Side-chain replacements in an antibody Fv against a bacterial DUF1330 domain-containing protein

Target sequence: MPKVLFSMTYVIDPEHLDEYREVVRRLKGIYAEEGIEYHVFEGKNHEFTELTIYPSKEEFDSSEDRLLERNDYSDYIERINRMARDVRYQTLHEIEL

Starting Fv, numbered sequentially along each chain: VH: QVQLVQSGAEVKKPGSSVKVSCKASGGNKLFPIFSWVRQAPGQGLEWMGWIFRHYGETNYAQKFQGRVIITADESSNTAYMELNSLKSEDTAVYYCAKGLVSLFFWLIGLATLRIDIWGQGTMVTVSS VL: DIVLTQTPLSLPVSLGDQASISCRSSQSVDDLDLFSDLHWYLQKPGQSPKLLIYKISLRASGVPDRFSGSGSGTDFTLKISRVEAEDLGVYFCSQADTGLRVTFGAGTKLELK

Co-folded model of the target and the binder:
Amino acid sequence: MPKVLFSMTYVIDPEHLDEYREVVRRLKGIYAEEGIEYHVFEGKNHEFTELTIYPSKEEFDSSEDRLLERNDYSDYIERINRMARDVRYQTLHEIEL
Amino acid sequence: QVQLVQSGAEVKKPGSSVKVSCKASGGNKLFPIFSWVRQAPGQGLEWMGWIFRHYGETNYAQKFQGRVIITADESSNTAYMELNSLKSEDTAVYYCAKGLVSLFFWLIGLATLRIDIWGQGTMVTVSS
Amino acid sequence: DIVLTQTPLSLPVSLGDQASISCRSSQSVDDLDLFSDLHWYLQKPGQSPKLLIYKISLRASGVPDRFSGSGSGTDFTLKISRVEAEDLGVYFCSQADTGLRVTFGAGTKLELK
Repeated sequence: MPKVLFSMTYVIDPEHLDEYREVVRRLKGIYAEEGIEYHVFEGKNHEFTELTIYPSKEEFDSSEDRLLERNDYSDYIERINRMARDVRYQTLHEIEL
Repeated sequence: QVQLVQSGAEVKKPGSSVKVSCKASGGNKLFPIFSWVRQAPGQGLEWMGWIFRHYGETNYAQKFQGRVIITADESSNTAYMELNSLKSEDTAVYYCAKGLVSLFFWLIGLATLRIDIWGQGTMVTVSS
Repeated sequence: DIVLTQTPLSLPVSLGDQASISCRSSQSVDDLDLFSDLHWYLQKPGQSPKLLIYKISLRASGVPDRFSGSGSGTDFTLKISRVEAEDLGVYFCSQADTGLRVTFGAGTKLELK
């Protein structure tokens, strides 16, 4: 089954950077508990990209259900929503080689 | 375990209104949407609208716009559907149902909406 | 609004048969889009509908593995590998648009010959 990559890219204004870094650190812990590969990259001007990688589309769908049952996960996603602007996303599927 | 219990059957005259209640108990779901769906005798399912309980935001099917009012009371964990100006063709079983919306809806405008828990249904009969 | 067309509207079977129900959507569900919004419900006689399959292919809790969902684009299929008596009833597909406005198919009645 091809892997699925989900990414979100957004800008965090300087006044939110400390809180943002704490939030993504907590999300890393949650994703690790759920067996989900998670990375966060910083570009110029405080533009960040978060990546999650799933073994299949079916794992992405079922992982979303499990994550949504977690009160801590929902709180951290909501905090990113308040801090982030210019949000865009990308879904990618692993090519078979 | 989520359960939805609806108010009892009603017999109404044309031109009147009905208000059906739906009380939720149990469950830890974070983003409950209460949907109302009706089914006329021998017919299929017809979506009427939903309310996003936490924010009070509503969305109604075009057919019912102006006649239906969906509300919720957070303190009693109860949703309500009021249908005004009743006609004989409004005779149906009215279901409340509870479902989930993806958290990514608020961030990126992408969502799934599925209805996973249904109430027992409320028969509303409109006759002279 | 989305239009969902189910075929057949009535499906007579014998117990133990394989059954296949089709749902065609007027709005494409792209497989590259991770947010699939095509679901299946079963309404047994005298009961409320219950969620059976969600996001095209995922079984709801307690749904046996003889039920499977598949499809892409505009064409979706629910299959039952071996029909049992408790599977009889009306099957509905559903889909929501980008404004989360819900559409149901007309239903397929699975019934004994």

None of these binders has been made or tested; all structures and binding effects are computed predictions.

Does the heavy-chain L103P variant, altered in CDR-H3, lose or gain affinity relative to the starting design?

Prediction: It gains affinity and becomes the current lead. The starting design has no reliable docked position, so the leucine's contacts are unknown. The proline rests against target L68, Y73 and I77. Its ring suits this hydrophobic patch and may also stiffen the loop into a shape that fits.

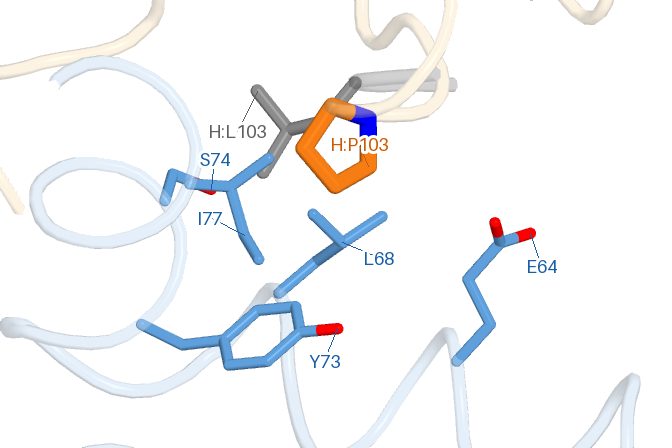
Heavy-chain L103P near target L68, Y73 and I77, with the old side chain gray, the new one orange and target residues blue. Only one of the repeated predictions is pictured each time, with dashes for its possible hydrogen bonds; some don't hold up in repeat predictions, and the text doesn't count them.

Does heavy-chain F104Y, at the next position, leave binding intact?

Prediction: Yes, essentially untouched, so F104 stays. Both rings lie against target F6, M8 and I77, and the added hydroxyl finds no hydrogen-bond partner on the target.

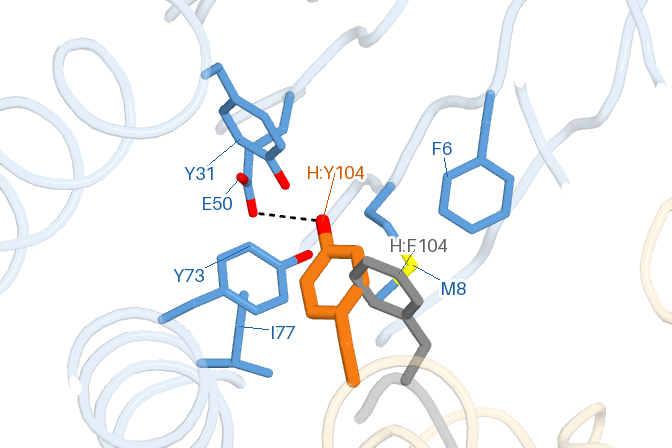
Heavy-chain F104Y near target F6, M8 and I77.

Does light-chain L34G, in CDR-L1, strengthen binding?

Prediction: No, binding stays about the same, and L34 is kept. The leucine packs against target V4, F60 and T91, whereas glycine only grazes F60 and D61. New hydrogen bonds elsewhere, including one from the light-chain L32 backbone to target H93, may offset the lost packing.

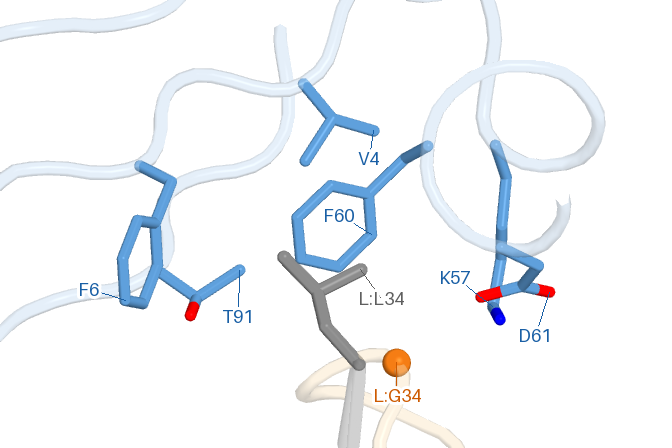
Light-chain L34G near target V4, F60, D61 and T91.

Are heavy-chain L100Q and F104Y, together in CDR-H3, likely to harm binding?

Prediction: No, the pair is likely neutral, and the current lead stands. Glutamine, like leucine, only brushes target L68. The tyrosine keeps target F6 and M8 but trades packing on I77 for a hydrogen bond to Y73, with no evident net benefit.

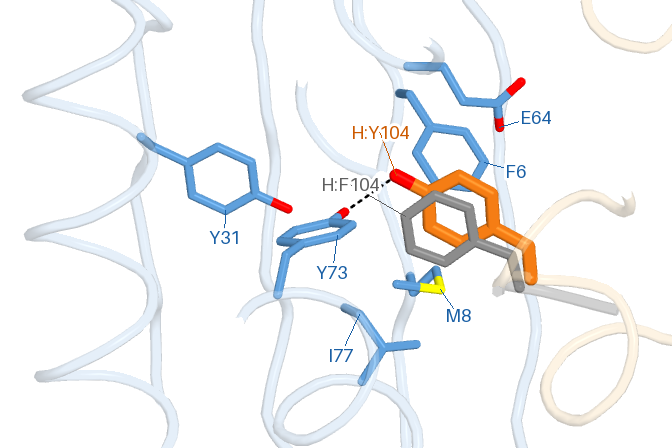
Heavy-chain F104Y near target F6, M8, Y73 and I77.

Could heavy-chain P32Y, in CDR-H1, cost the binder some of its grip?

Prediction: No, the grip tightens, and this variant takes the lead. Neither residue touches the target steadily here, so the effect is probably indirect. Removing proline may let the loop resettle: nearby heavy-chain K29 gains a hydrogen bond to the backbone of target E69.

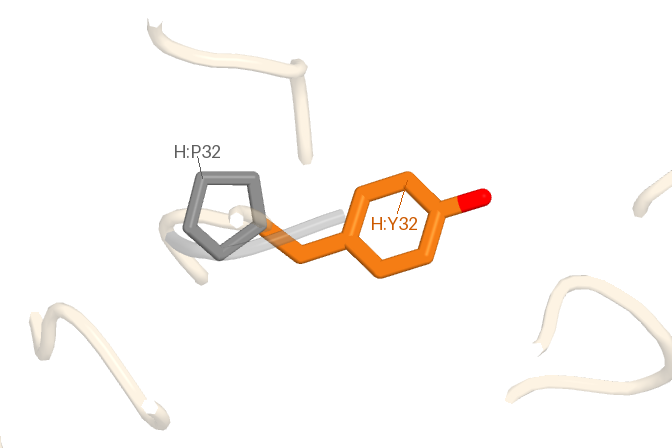
Heavy-chain P32Y, with the old binder laid onto the new pose and no target residue close enough to draw.

Which direction does binding move with heavy-chain F104I?

Prediction: It stays flat, and F104 remains. In the current lead, phenylalanine contacts target F6 and M8; isoleucine reaches both and also I77. At this stage, hydrophobic bulk seems to matter more than an aromatic ring.

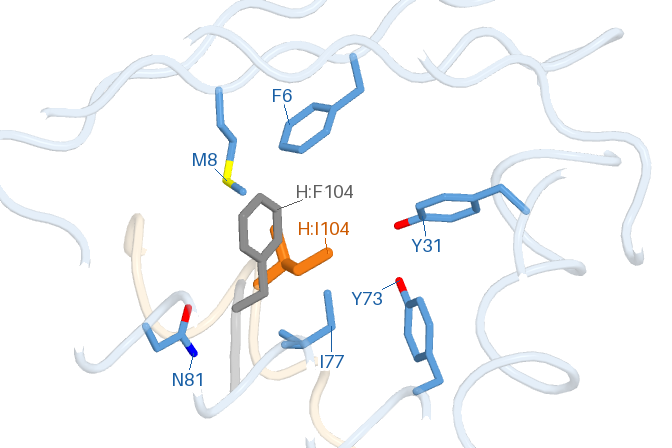
Heavy-chain F104I near target F6, M8 and I77.

Does the heavy-chain V101W variant, altered in CDR-H3, lose or gain affinity relative to the current lead?

Prediction: It loses affinity and is set aside. Tryptophan, like valine, scarcely meets target L68, so its bulk adds little surface contact. It may displace neighboring loops instead: heavy-chain K29 loses its bond to target E69, and light-chain L34 leaves target V4 and K57. New hydrogen bonds from heavy-chain N28 apparently do not compensate.

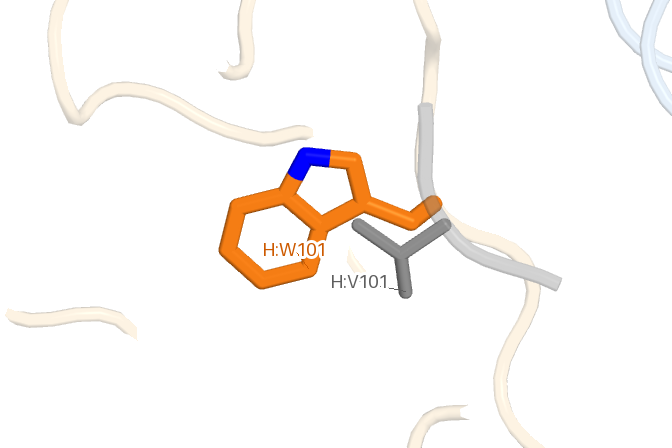
Heavy-chain V101W, with no target residue close enough to draw.

Does heavy-chain L110R, farther along CDR-H3, leave binding intact?

Prediction: Yes, and it improves it, giving a new lead. Both side chains pack against target Y89, and arginine forms no salt bridge. Its positive charge may suit this acidic target, or the benefit may come from new packing elsewhere, where heavy-chain F31, P103 and L107 meet target I77, E64 and I80, respectively.

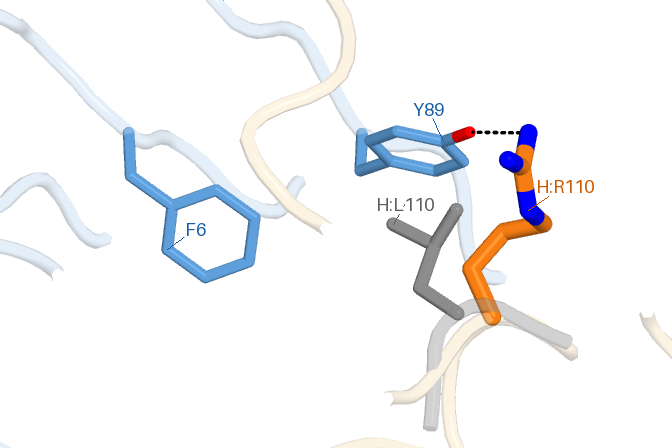
Heavy-chain L110R near target F6 and Y89.

Does heavy-chain S102F, also in CDR-H3, strengthen binding?

Prediction: No, binding gets weaker, so S102 stays. Serine lightly touches target E64, while phenylalanine packs against L68. Meanwhile, heavy-chain P103 loses target E64, and heavy-chain L107 loses target M8 and I80. The large ring appears to win its own contact at its neighbors' expense.

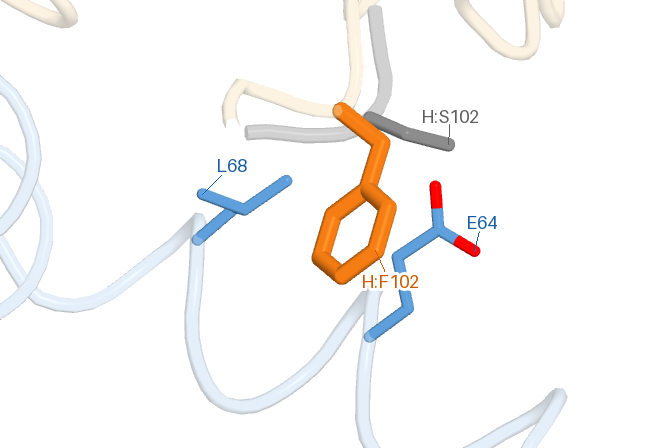
Heavy-chain S102F near target E64 and L68.

Are heavy-chain L30I and light-chain L32Y, one in each chain's first CDR, likely to harm binding?

Prediction: No, they are likely beneficial, and both enter the current lead. Isoleucine retains the leucine's packing against target S74 and E78. On the light chain, tyrosine still packs against target H93, but the backbone hydrogen bond at this position moves from T91 to H93, and light-chain D33 takes up T91. This may improve pairing with the target strand, though neither replacement can be credited alone.

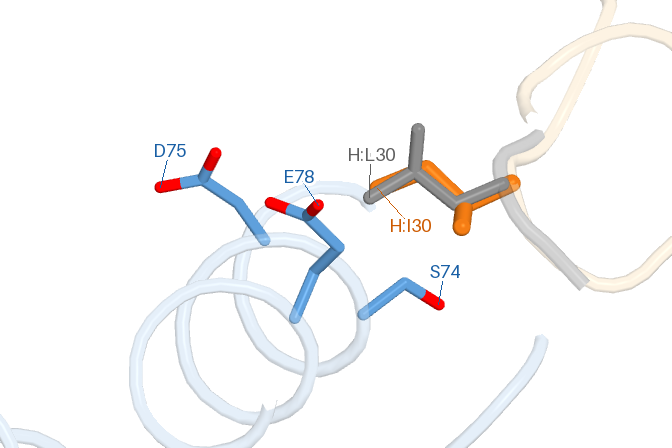
Heavy-chain L30I near target S74, D75 and E78.

Could heavy-chain F104Y with T112S, both in CDR-H3, cost the binder some grip?

Prediction: Yes, the grip loosens, and neither is adopted. Tyrosine keeps target F6 and M8 but loses I77, while position 112 makes no lasting target contact with either residue. Heavy-chain K29 also loses hydrogen bonds to target E69 and N71. This variant cannot show which replacement is responsible.

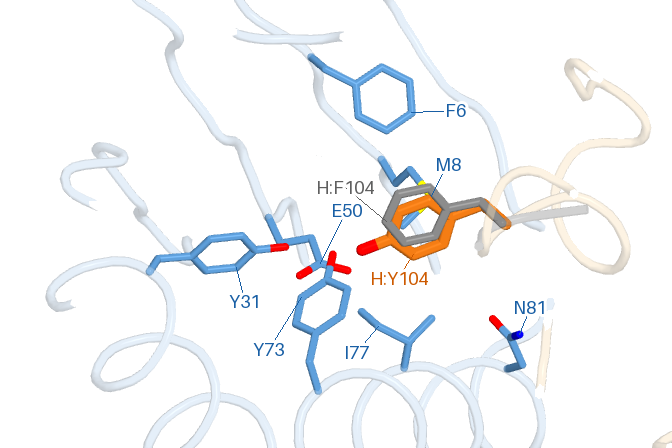
Heavy-chain F104Y near target F6, M8 and I77.

Which direction does binding move with heavy-chain L100K?

Prediction: Nowhere; it stays flat, and the current lead is unchanged. Lysine preserves the leucine's packing against target L68 and adds salt bridges to D65 and E69. The charges match, but the cost of shedding water and restraining a flexible side chain may cancel the benefit.

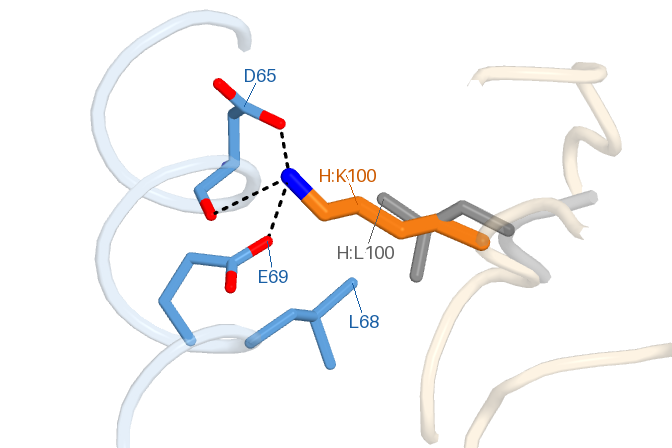
Heavy-chain L100K near target D65, L68 and E69.

Does heavy-chain F104Y alone lose or gain affinity relative to the lead as it now stands?

Prediction: It loses affinity, so phenylalanine is retained. Both rings contact target F6, M8 and I77, leaving the decline unexplained by contacts. A hydroxyl may be awkward in this hydrophobic patch, but the same replacement was neutral earlier, so any penalty seems to depend on the surrounding binder.

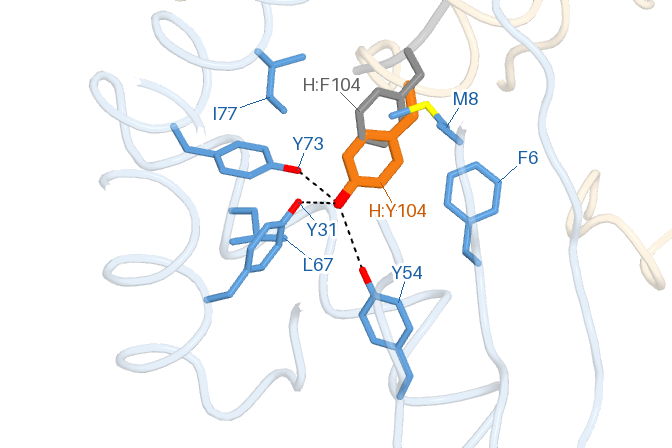
Heavy-chain F104Y near target F6, M8 and I77.

Do heavy-chain H54Y in CDR-H2, with L100K and A111G in CDR-H3, leave binding intact?

Prediction: Yes, and they improve it; all three join the current lead. Tyrosine packs against target E78, as histidine did. Lysine keeps target L68, forms salt bridges with D65 and E69, and hydrogen-bonds to the D65 backbone. Neither alanine nor glycine at 111 has a steady target contact. Since L100K alone was neutral, the gain presumably needs one or both companions, perhaps through a broader ring or a more flexible loop.

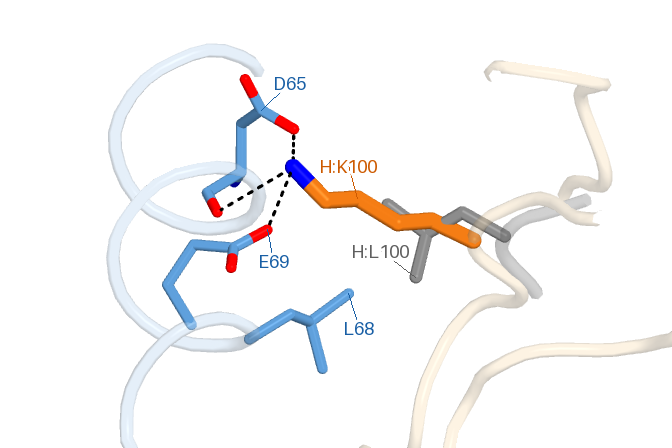
Heavy-chain L100K near target D65, L68 and E69.

Does heavy-chain P103L, restoring the original residue, strengthen binding?

Prediction: No, binding gets weaker, and proline stays. Proline packs against target E64, L68 and I77, with a backbone hydrogen bond to N81. Leucine reaches L67 and Y73 but gives up I77, and the backbone bond shifts to E64. Heavy-chain F31 also loses target I77 and E78. As in the first variant, proline seems to give the loop a better-fitting shape.

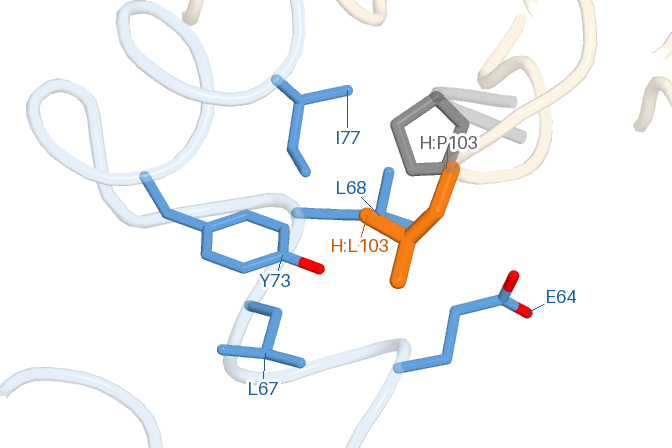
Heavy-chain P103L near target E64, L67, L68, Y73 and I77.

The best design carries heavy-chain L30I, P32Y, H54Y, L100K, L103P, L110R and A111G, plus light-chain L32Y. It is predicted to bind far better than the start, with a confidently modelled interface.

Final Fv: VH: QVQLVQSGAEVKKPGSSVKVSCKASGGNKIFYIFSWVRQAPGQGLEWMGWIFRYYGETNYAQKFQGRVIITADESSNTAYMELNSLKSEDTAVYYCAKGKVSPFFWLIGRGTLRIDIWGQGTMVTVSS VL: DIVLTQTPLSLPVSLGDQASISCRSSQSVDDYDLFSDLHWYLQKPGQSPKLLIYKISLRASGVPDRFSGSGSGTDFTLKISRVEAEDLGVYFCSQADTGLRVTFGAGTKLELK

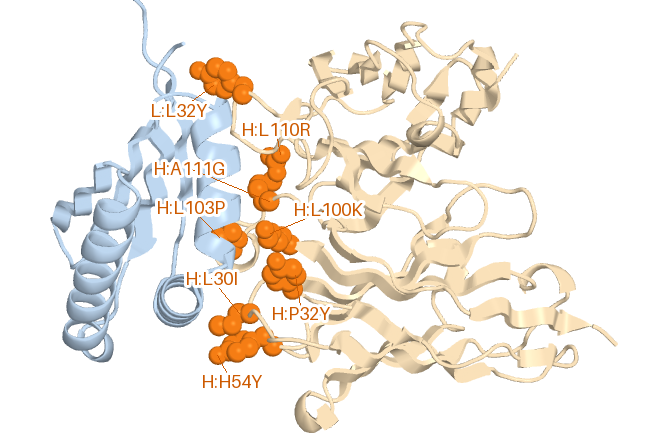
The final complex, with the target pale blue, the binder pale orange and side chains that differ from the start as orange spheres.

Against this target, the predictions favor hydrophobic side chains at heavy-chain 104, 107 and 108, covering target F6, M8, I77, V87 and Y89. They favor proline at heavy-chain 103, against target L68 and I77, and arginine at heavy-chain 110, against target Y89. Heavy-chain I30, F31, Y54 and Y55 supply nonpolar and aromatic surface around target E78.

The target's acidic D61, E64, D65 and E69 are matched by positive light-chain K55 and heavy-chain K100 and R114, although adding K100 alone brings no predicted gain. Heavy-chain Y32 hydrogen-bonds to target E69 in the final model. Light-chain Y32 and D33 offer backbone hydrogen bonds to target H93 and T91.

The predictions argue against large aromatics at heavy-chain 101 and 102, leucine at 103 and tyrosine at 104. They favor side chains that fit without disturbing their neighbors' contacts.